Researcher: Start with the target, the cyclic di-GMP receptor atypical PilZ domain-containing protein from Sedimenticola, possibly shown as just one domain: MRERSSGVSYQGKMMIAWCDASNTVSADLTNLNERNARLLKALLLSQESHRDLSEETSDLMRVEAKLDLLLDMVSQFLQQQSQASVEADVVLWSEGISWSVLTNPLPGNNQRLWLSLYIDADLTQPLKLLVQVTAVHQRHGRTEVEAEFIGLDEQVMDLLGKFVFRQHRRFIAQQKALKRMDAE

Modeller: And the starting binder, a 69-residue minibinder: HLPNLSRSERKEIIKFLDEALDDLIRILAAWPKNPDGVDIDEFYEVLLTLAEVRFVFRLVRENAERQRQ

This is the structural model for those sequences.
């Protein structure tokens, strides 16, 4: 497992799917990087706090909800043609990922995989990531898979790092809020 | 650089987006449950339209937020 730099990682439950990628040539990654960047940009923009519920804000929220519904409907068609996703305990950092599941079959060490990662419950489109498995461990009836990203361009790496950093800050803020409630 | 939009202009664009999304919802709701029956060209046209709606929505939201300063 790659050691996390400065403790900046996201830990949580995500829907994930994978399949073998041994036939993939690295030159085909340009369109994938562009798609992943668009999704990450949309996610980062959508995470801004709502400030009040003016008529305009309410209208924008309604339009956004319909947009999210349509994206979910499209995603359902795509998932019917792909491998079923499963919920996993995920640790995500800018250069890699680990996940823990009960499901077999297991990926092999050094195997290349296409990974579909649903990084937000409200987004219906997964990130599509090429990874190389670096370790597989079995512990307490669960399989823990560690992998490194392959072929991310600089923009995707930056956006993913920003996502991870924001999730880390949200976790810290949540822990501080819980401590204040307990002290009262 | 985003263009400045009046509140009235944003309201018109938001209404257009709302109506376009209703149309897309009706189209997708009429699709068969099994993807085999969906025309691939129609599927890609829906994706393109959805991407365009998303882009315009983002511009309007950013414009609205900028004008709250």
């Amino acid at each position: 497992m790659r050691e996390r730099s400065s403790g900046v990682s996201y830990q949580g439950k995500m829907m994930i799917a994978w399949c073998d990628a041994s036939n993939t040539v690295s030159a085909d990654l340009t369109n994938l990087n562009e798609r992943n960047a668009r999704l990450l940009k949309a996610l980062l923009l959508s995470q801004e706090s709502h400030r009040d519920l003016s008529e305009e804000t309410s209208d924008l929220m309604r339009v956004e909800a319909k947009l999210d519904l349509l994206l979910d409907m499209v995603s359902q068609f795509l998932q019917q043609q792909s491998q079923a996703s499963v919920e996993a305990d995920v640790v995500l950092w800018s250069e890699g990922i680990s996940w823990s599941v009960l499901t077999n079959p297991l990926p092999g060490n050094n195997q290349r995989l296409w990974l579909s990662l649903y990084i937000d419950a409200d987004l219906t489109q997964p990130l599509k990531l090429l990874v190389q498995v670096t370790a597989v461990h079995q512990r307490h009836g669960r399989t823990e898979v560690e992998a490194e990203f392959i072929g991310l361009d600089e923009q995707v790496m930056d956006l993913l790092g920003k996502f991870v950093f924001r999730q880390h800050r949200r976790f810290i803020a949540q822990q501080k809020a819980l401590k204040r409630m307990d002290a009262e | 650089h985003l263009p400045n939009l009046s509140r009235s202009e944003r309201k018109e664009i938001i209404k257009f987006l709302d109506e376009a999304l209703d149309d897309l919802i009706r189209i997708l709701a009429a699709w068969p449950k099994n993807p085999d029956g969906v025309d691939i060209d129609e599927f890609y046209e829906v994706l393109l339209t959805l991407a365009e709606v998303r882009f315009v929505f983002r511009l309007v939201r950013e414009n609205a937020e900028r004008q709250r300063q």

Researcher: Where does it sit?

Modeller: On a helical stretch of the target running from Glu55 to Leu78. Charged residues (Glu55, Glu56, Asp59, Arg62, Glu64, Lys66) mix there with greasy ones (Leu60, Val63, Leu67, Leu70, Met73, Val74, Phe77). Two binder helices cover it. In helix 1, Arg10 pairs with Glu56, Asp18 with Arg62 and Lys66, and Leu21, Ile25 and Trp31 lie on nonpolar surface. In helix 2, Leu50 and Phe57 do likewise, while Arg61 pairs with Glu64. Structures and binding verdicts alike are computed, the verdicts from a modelled interface score; nothing here is measured.

Researcher: I only have budget for variants that improve binding. Does this one qualify: glutamine in place of Leu21, isoleucine in place of Phe57, aspartate in place of Glu65? Leu21 touches the target's Val63, Lys66, Leu67 and Leu70; Phe57 touches Leu60, Val63 and Glu64; Glu65 has no steady contact.

Modeller: It doesn't; predicted binding goes down. The model gives no reliable placement, so there are no new contacts to read. Losing greasy bulk at 21 and an aromatic ring at 57 may both hurt, but the substitutions can't be separated. The starting design remains the incumbent.

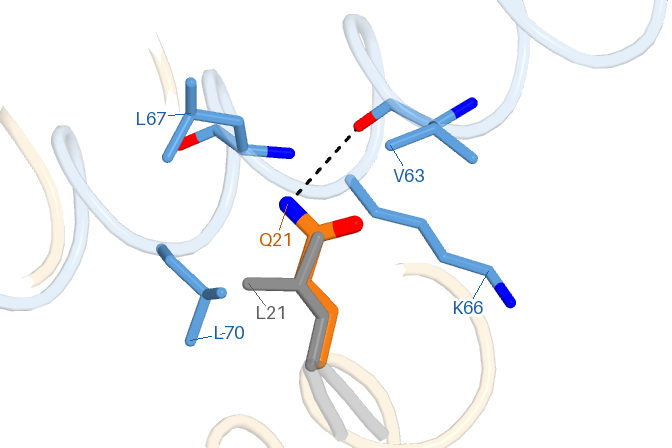
Glutamine in place of Leu21, near target residues Val63, Lys66, Leu67 and Leu70; old side chain gray, new one orange, target residues blue. Dashes in these pictures mark polar contacts in a single prediction; a bond that most other predictions lack is treated as absent in the text.

Researcher: What happens to binding with phenylalanine in place of Trp31, which rests on the target's Phe77?

Modeller: It likely stays put, so the incumbent stands. Phe31 still meets Phe77, though the binder's Pro35 loses its own contact there. Presumably one aromatic ring does much the same job as the other.

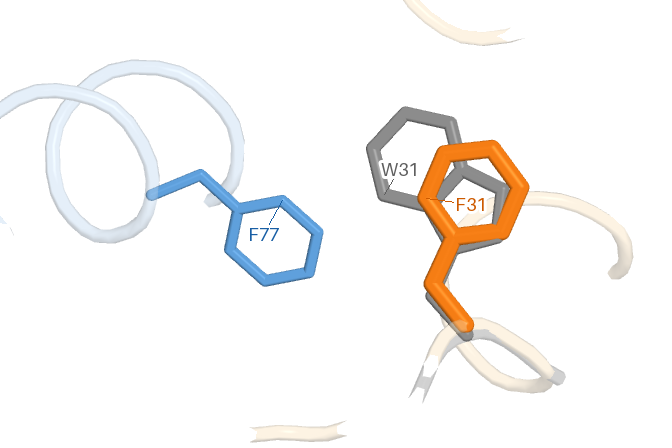
Phenylalanine in place of Trp31, beside target residue Phe77, with the old binder overlaid.

Researcher: Is the variant with tyrosine in place of Phe57 a stronger or weaker binder than the incumbent? Phe57 touches Leu60, Val63 and Glu64.

Modeller: Neither; it is predicted to be about on par, and isn't adopted. Tyr57 keeps those contacts and adds Leu67, while Asp18 loses Val63 and Arg61 loses its salt bridge with Glu64. The retained aromatic ring probably explains why little changes.

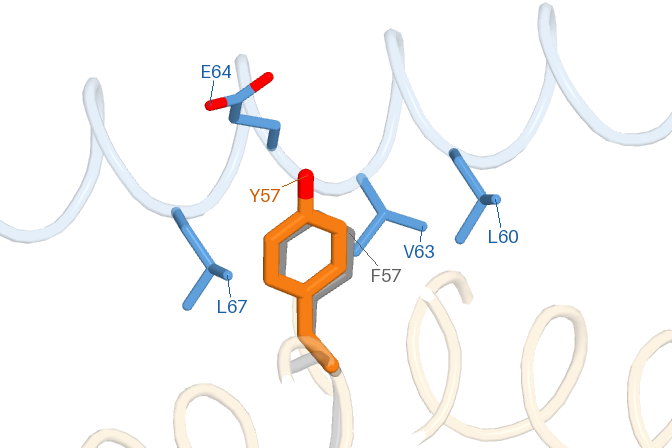
Tyrosine in place of Phe57, near target residues Leu60, Val63, Glu64 and Leu67, with the old binder overlaid.

Researcher: Does asparagine in place of Ala29 lose affinity for the target? Ala29, in helix 1, only grazes Met73.

Modeller: No, it is predicted to gain affinity, and it becomes the incumbent. Asn29 reaches a target loop, hydrogen-bonding to the backbone of Asp122 and Thr124 and to Thr124's side chain, and touching Leu123. Leu28 also picks up Leu70. As the only substitution, Asn29 can take the credit: a polar amide can form hydrogen bonds that alanine's methyl cannot.

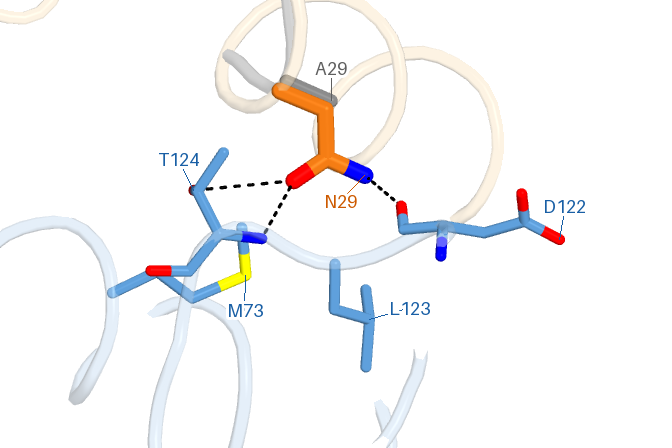
Asparagine in place of Ala29, near target residues Met73, Asp122, Leu123 and Thr124, with the old binder overlaid.

Researcher: Imagine a version differing from the incumbent only by asparagine in place of Asp18 and glutamine in place of both Leu21 and Leu47. Asp18 bridges Arg62 and Lys66 and touches Val63; Leu21 covers Val63, Lys66, Leu67 and Leu70; Leu47 grazes Val74. How would its affinity compare?

Modeller: Lower than the incumbent's, by prediction, so nothing carries over. The pose shifts. Asn18 and Gln21 each hydrogen-bond to Lys66, and Gln21 keeps Leu70. Gln47 bonds to Ser75 and Thr124 and touches Val74, Leu78 and Leu123. Arg10 trades Glu56 for Asp59, and Lys11 loses Glu55. The new hydrogen bonds may not repay the lost charge and greasy surface, though which substitution matters most is unclear.

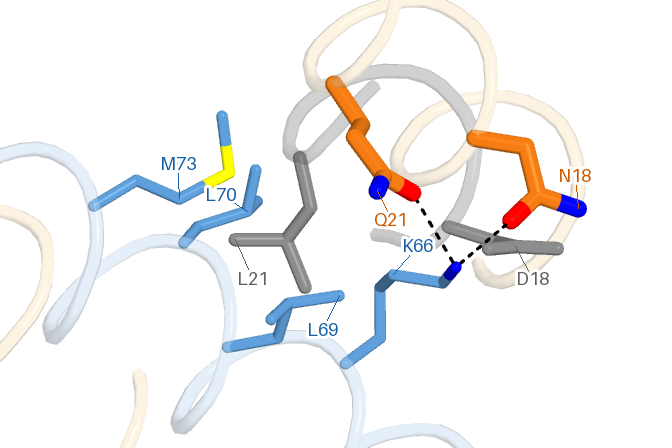
Glutamine in place of Leu21 and asparagine in place of Asp18, near target residues Lys66, Leu69, Leu70 and Met73, with the old binder overlaid.

Researcher: Budget again: does alanine in place of Ile25, with leucine in place of Asn34, qualify? Ile25 sits on Leu70; Asn34 has no steady contact.

Modeller: It doesn't; predicted binding falls a long way, and the incumbent holds. No dependable pose emerges. Alanine's small side chain probably leaves Leu70 poorly covered, but the change at 34 could contribute.

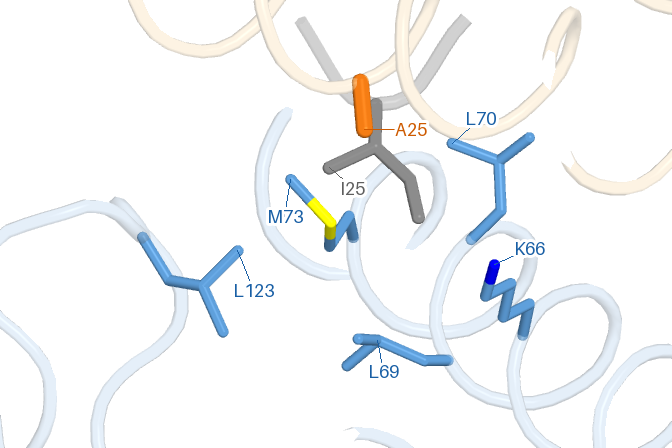
Alanine in place of Ile25, near target residues Lys66, Leu69, Leu70, Met73 and Leu123.

Researcher: What happens with methionine in place of Ile25 alone?

Modeller: Binding likely goes down, so Ile25 stays. Met25 touches more of the target, namely Leu69, Leu70 and Met73. But Leu28 loses Leu70 and Val74, and Asn29 loses its hydrogen bond to Thr124's backbone. The longer side chain may disturb its neighbours.

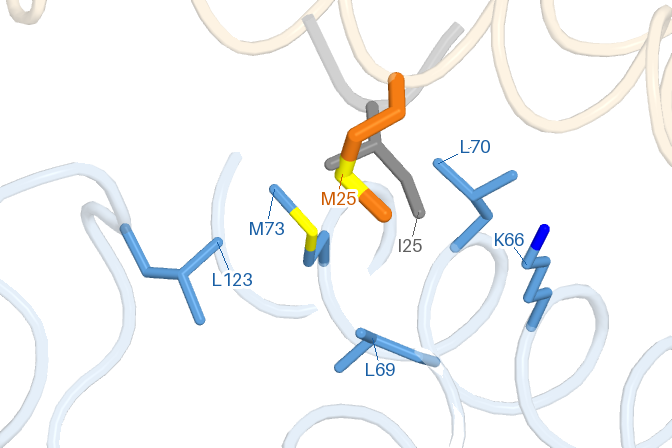
Methionine in place of Ile25, near target residues Lys66, Leu69, Leu70, Met73 and Leu123.

Researcher: Stronger or weaker than the incumbent: isoleucine in place of Leu28 plus asparagine in place of Pro32? Leu28 covers Leu70, Met73 and Val74; Pro32 grazes Phe77.

Modeller: Stronger, by prediction, and both substitutions carry forward. Ile28 keeps Met73 and Val74 but gives up Leu70. Asn32 touches and hydrogen-bonds to Thr124, where Lys33 also gains contact; Pro35 loses Phe77. The extra polar contact at the loop may help, but the two changes aren't isolated.

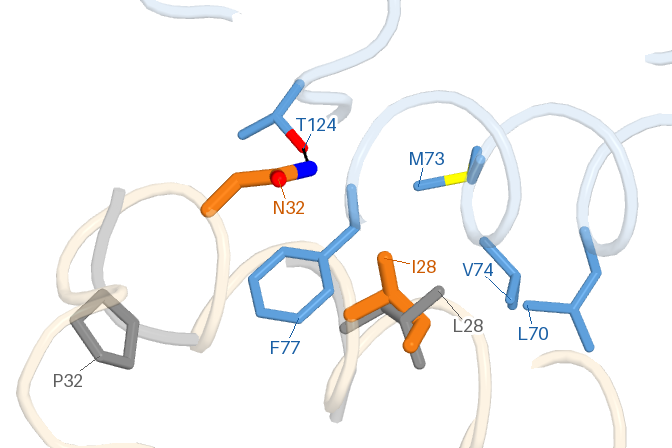
Isoleucine in place of Leu28 and asparagine in place of Pro32, near target residues Leu70, Met73, Val74, Phe77 and Thr124.

Researcher: Does the variant with isoleucine in place of Arg10, valine in place of Ile14 and lysine in place of Leu21 lose affinity? Arg10 bridges Glu56, Ile14 touches Asp59 and Leu60, and Leu21 covers Val63, Lys66 and Leu67.

Modeller: Yes, a large predicted loss; the incumbent is unchanged. The model finds no convincing placement. Ile10 cannot pair with Glu56, and Lys21 would bring positive charge near the target's Lys66. Either could contribute.

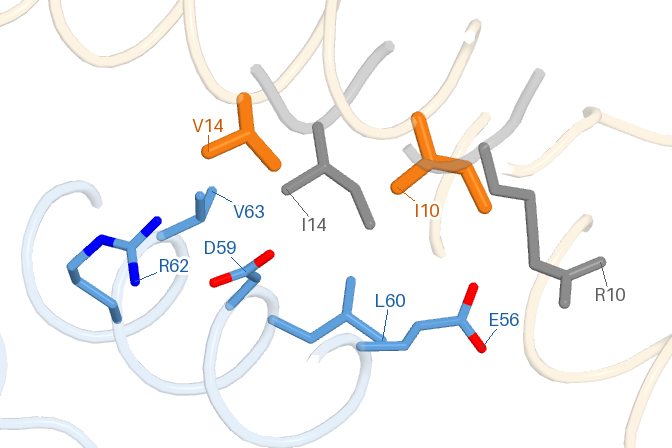
Valine in place of Ile14 and isoleucine in place of Arg10, near target residues Glu56, Asp59, Leu60, Arg62 and Val63.

Researcher: Imagine the incumbent with only glutamine in place of Arg10 and valine in place of Arg61, which bridge Glu56 and Glu64 respectively. How would its affinity compare?

Modeller: Far lower, by prediction, and neither substitution is kept. Again there is no trustworthy pose. Two positive charges facing acidic residues disappear, a likely reason, though their shares can't be divided.

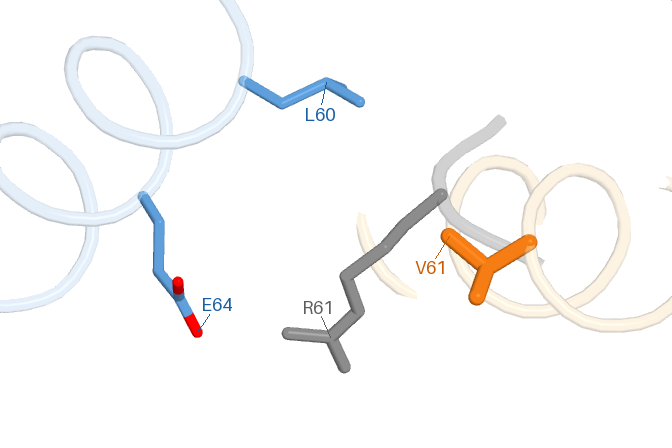
Valine in place of Arg61, near target residues Leu60 and Glu64.

Researcher: Does phenylalanine in place of Trp31, arginine in place of Lys33 and glutamine in place of Arg68 qualify for my budget? Trp31 meets Phe77, Lys33 touches Thr124, and Arg68 hydrogen-bonds to Thr57.

Modeller: It doesn't; predicted binding is flat, so the incumbent stays. Phe31 and Arg33 keep their partners, while Gln68 merely brushes Glu56 and Thr57. Ile28 gains Leu70 and Asn32 gains Phe77. Aromaticity at 31 and positive charge at 33 are conserved, which fits the small change.

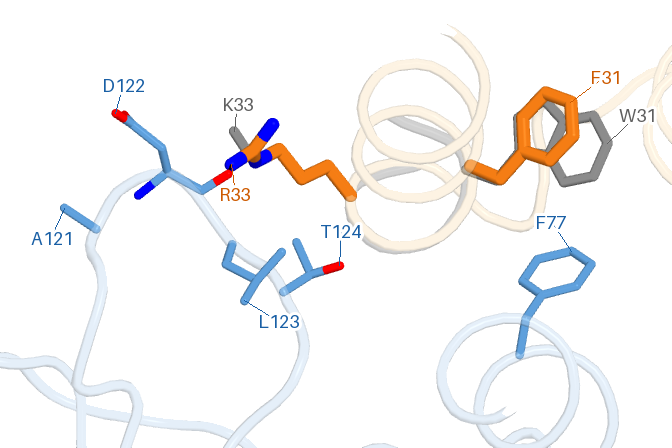
Arginine in place of Lys33 and phenylalanine in place of Trp31, near target residues Phe77, Ala121, Asp122, Leu123 and Thr124.

Researcher: What happens with asparagine in place of Leu50 and methionine in place of Phe57? Leu50 touches Leu70 and Leu71; Phe57 touches Leu60, Val63 and Glu64.

Modeller: Binding likely goes down, and both original residues stay. Asn50 keeps its contacts and Met57 loses only Glu64. Phe43 and Leu47 gain Val74 and Val53 gains Leu67, but Lys11 loses Glu55 and Ile25 loses Leu70. A polar residue on greasy surface and a missing aromatic ring are both plausible causes.

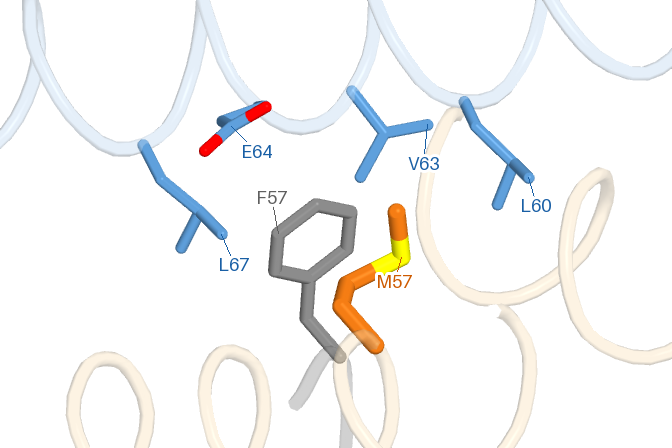
Methionine in place of Phe57, near target residues Leu60, Val63, Glu64 and Leu67.

Researcher: Is alanine in place of Val53, which has no steady contact, stronger or weaker?

Modeller: Neither; it is predicted to be about equal, and isn't adopted. Ala53 just grazes Leu67. Nearby gains, such as Phe57 on Leu67, accompany losses, such as Asn29 on Leu123. Little was at stake at 53 to begin with.

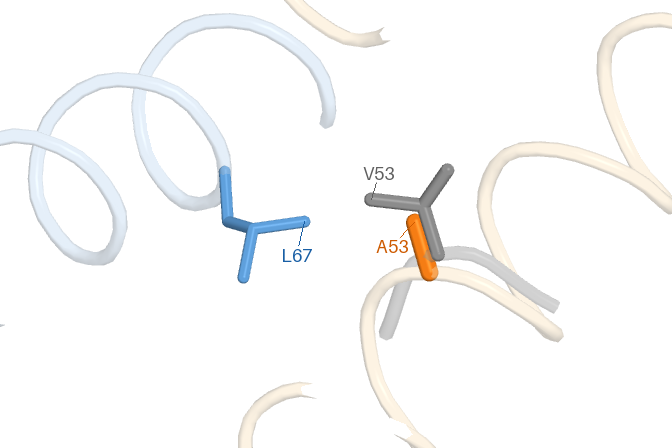
Alanine in place of Val53, near target residue Leu67.

Researcher: Does isoleucine in place of Ala64 lose affinity? Ala64 brushes Glu56 and Leu60.

Modeller: No, affinity is predicted to hold, without a gain, so the incumbent remains. Ile64 makes fuller contact with both residues, and Phe57 gains Leu67. The contacts don't explain why that extra bulk brings no benefit.

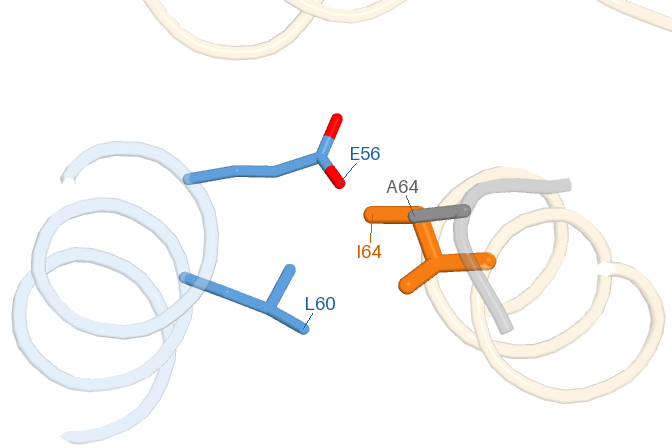
Isoleucine in place of Ala64, near target residues Glu56 and Leu60.

Researcher: Imagine the incumbent with only valine in place of Ile14, leucine in place of Asp18 and alanine in place of Leu21. Ile14 touches Asp59 and Leu60; Asp18 bridges Arg62 and Lys66 and touches Val63; Leu21 covers Val63, Lys66 and Leu67. How would affinity compare?

Modeller: Higher, by prediction, and all three carry forward. Val14 keeps Asp59, Leu18 touches Arg62, Val63 and Lys66, and Ala21 keeps only Lys66. Leu47 gains Val74 and Val53 gains Leu67, while Ile28 loses Val74 and Leu50 loses Leu71. Leucine at 18 may compensate for the bulk lost at 21, but the trio can't be untangled.

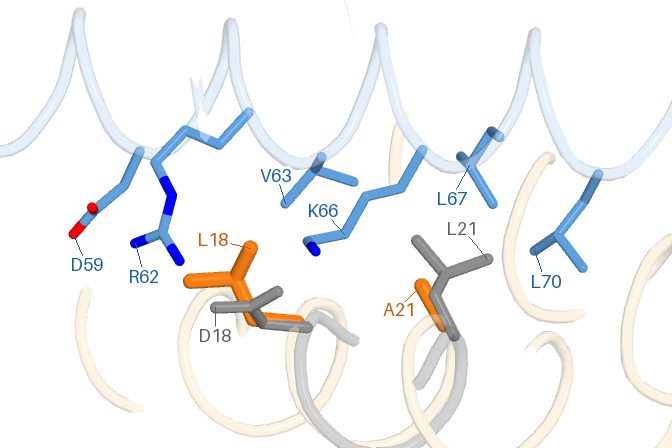
Leucine in place of Asp18 and alanine in place of Leu21, near target residues Asp59, Arg62, Val63, Lys66, Leu67 and Leu70.

Researcher: Does tyrosine in place of Arg10 with aspartate in place of Ala21 qualify? Arg10 bridges Glu56; Ala21 touches Lys66.

Modeller: It doesn't; predicted binding drops sharply, and the incumbent survives. No believable pose appears. Tyr10 lacks the positive charge that pairs with Glu56, a possible cause; the effect of Asp21 can't be isolated.

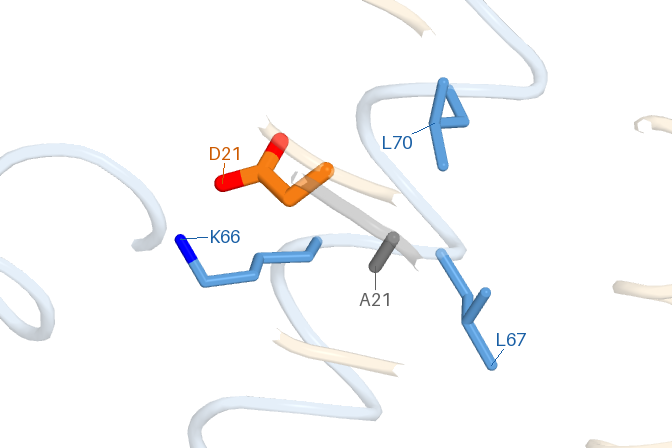
Aspartate in place of Ala21, near target residues Lys66, Leu67 and Leu70.

Researcher: So which design finishes best?

Modeller: The incumbent carrying Val14, Leu18, Ala21, Ile28, Asn29 and Asn32, predicted to bind far better than the start: HLPNLSRSERKEIVKFLLEAADDLIRIINAWNKNPDGVDIDEFYEVLLTLAEVRFVFRLVRENAERQRQ

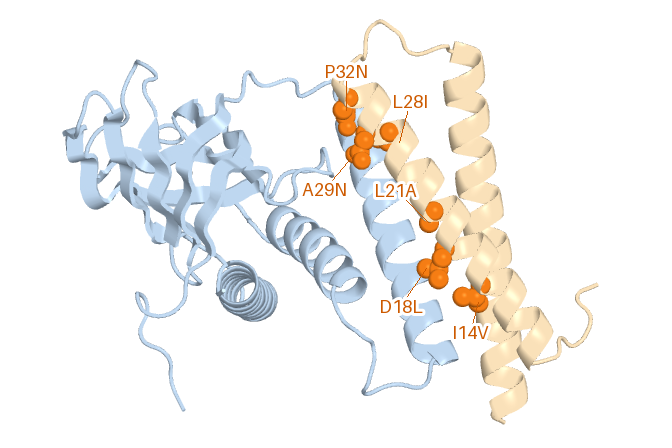
The whole final complex, target pale blue and binder pale orange, with side chains that differ from the start as orange spheres.

Researcher: What does this target want from a binder?

Modeller: The predictions favor a nonpolar core with charged and polar contacts around it. Ile25 suits the Leu70 region: methionine alone is predicted to weaken binding, and alanine does badly in company. At 57, an aromatic ring looks safest, since tyrosine holds level while isoleucine and methionine appear only in weaker combinations. At 31, either tryptophan or phenylalanine serves against Phe77.

At the loop, asparagine at 29 has the clearest support, and Asn32 adds a plausible second contact with Thr124. Keep Arg10 opposite Glu56: every variant that replaces it is predicted to be much worse, though always alongside other changes. Arg61 opposite Glu64 is less certain, because the Tyr57 variant loses that salt bridge at no predicted cost.

Around Lys66, leucine at 18 with alanine at 21 is the favored pairing, tested only together with Val14. Glutamine, lysine and aspartate at 21 all occur in losing combinations, so avoid them provisionally. And don't chase contact for its own sake: Met25 and Ile64 both touch more of the target, yet neither is predicted to improve binding.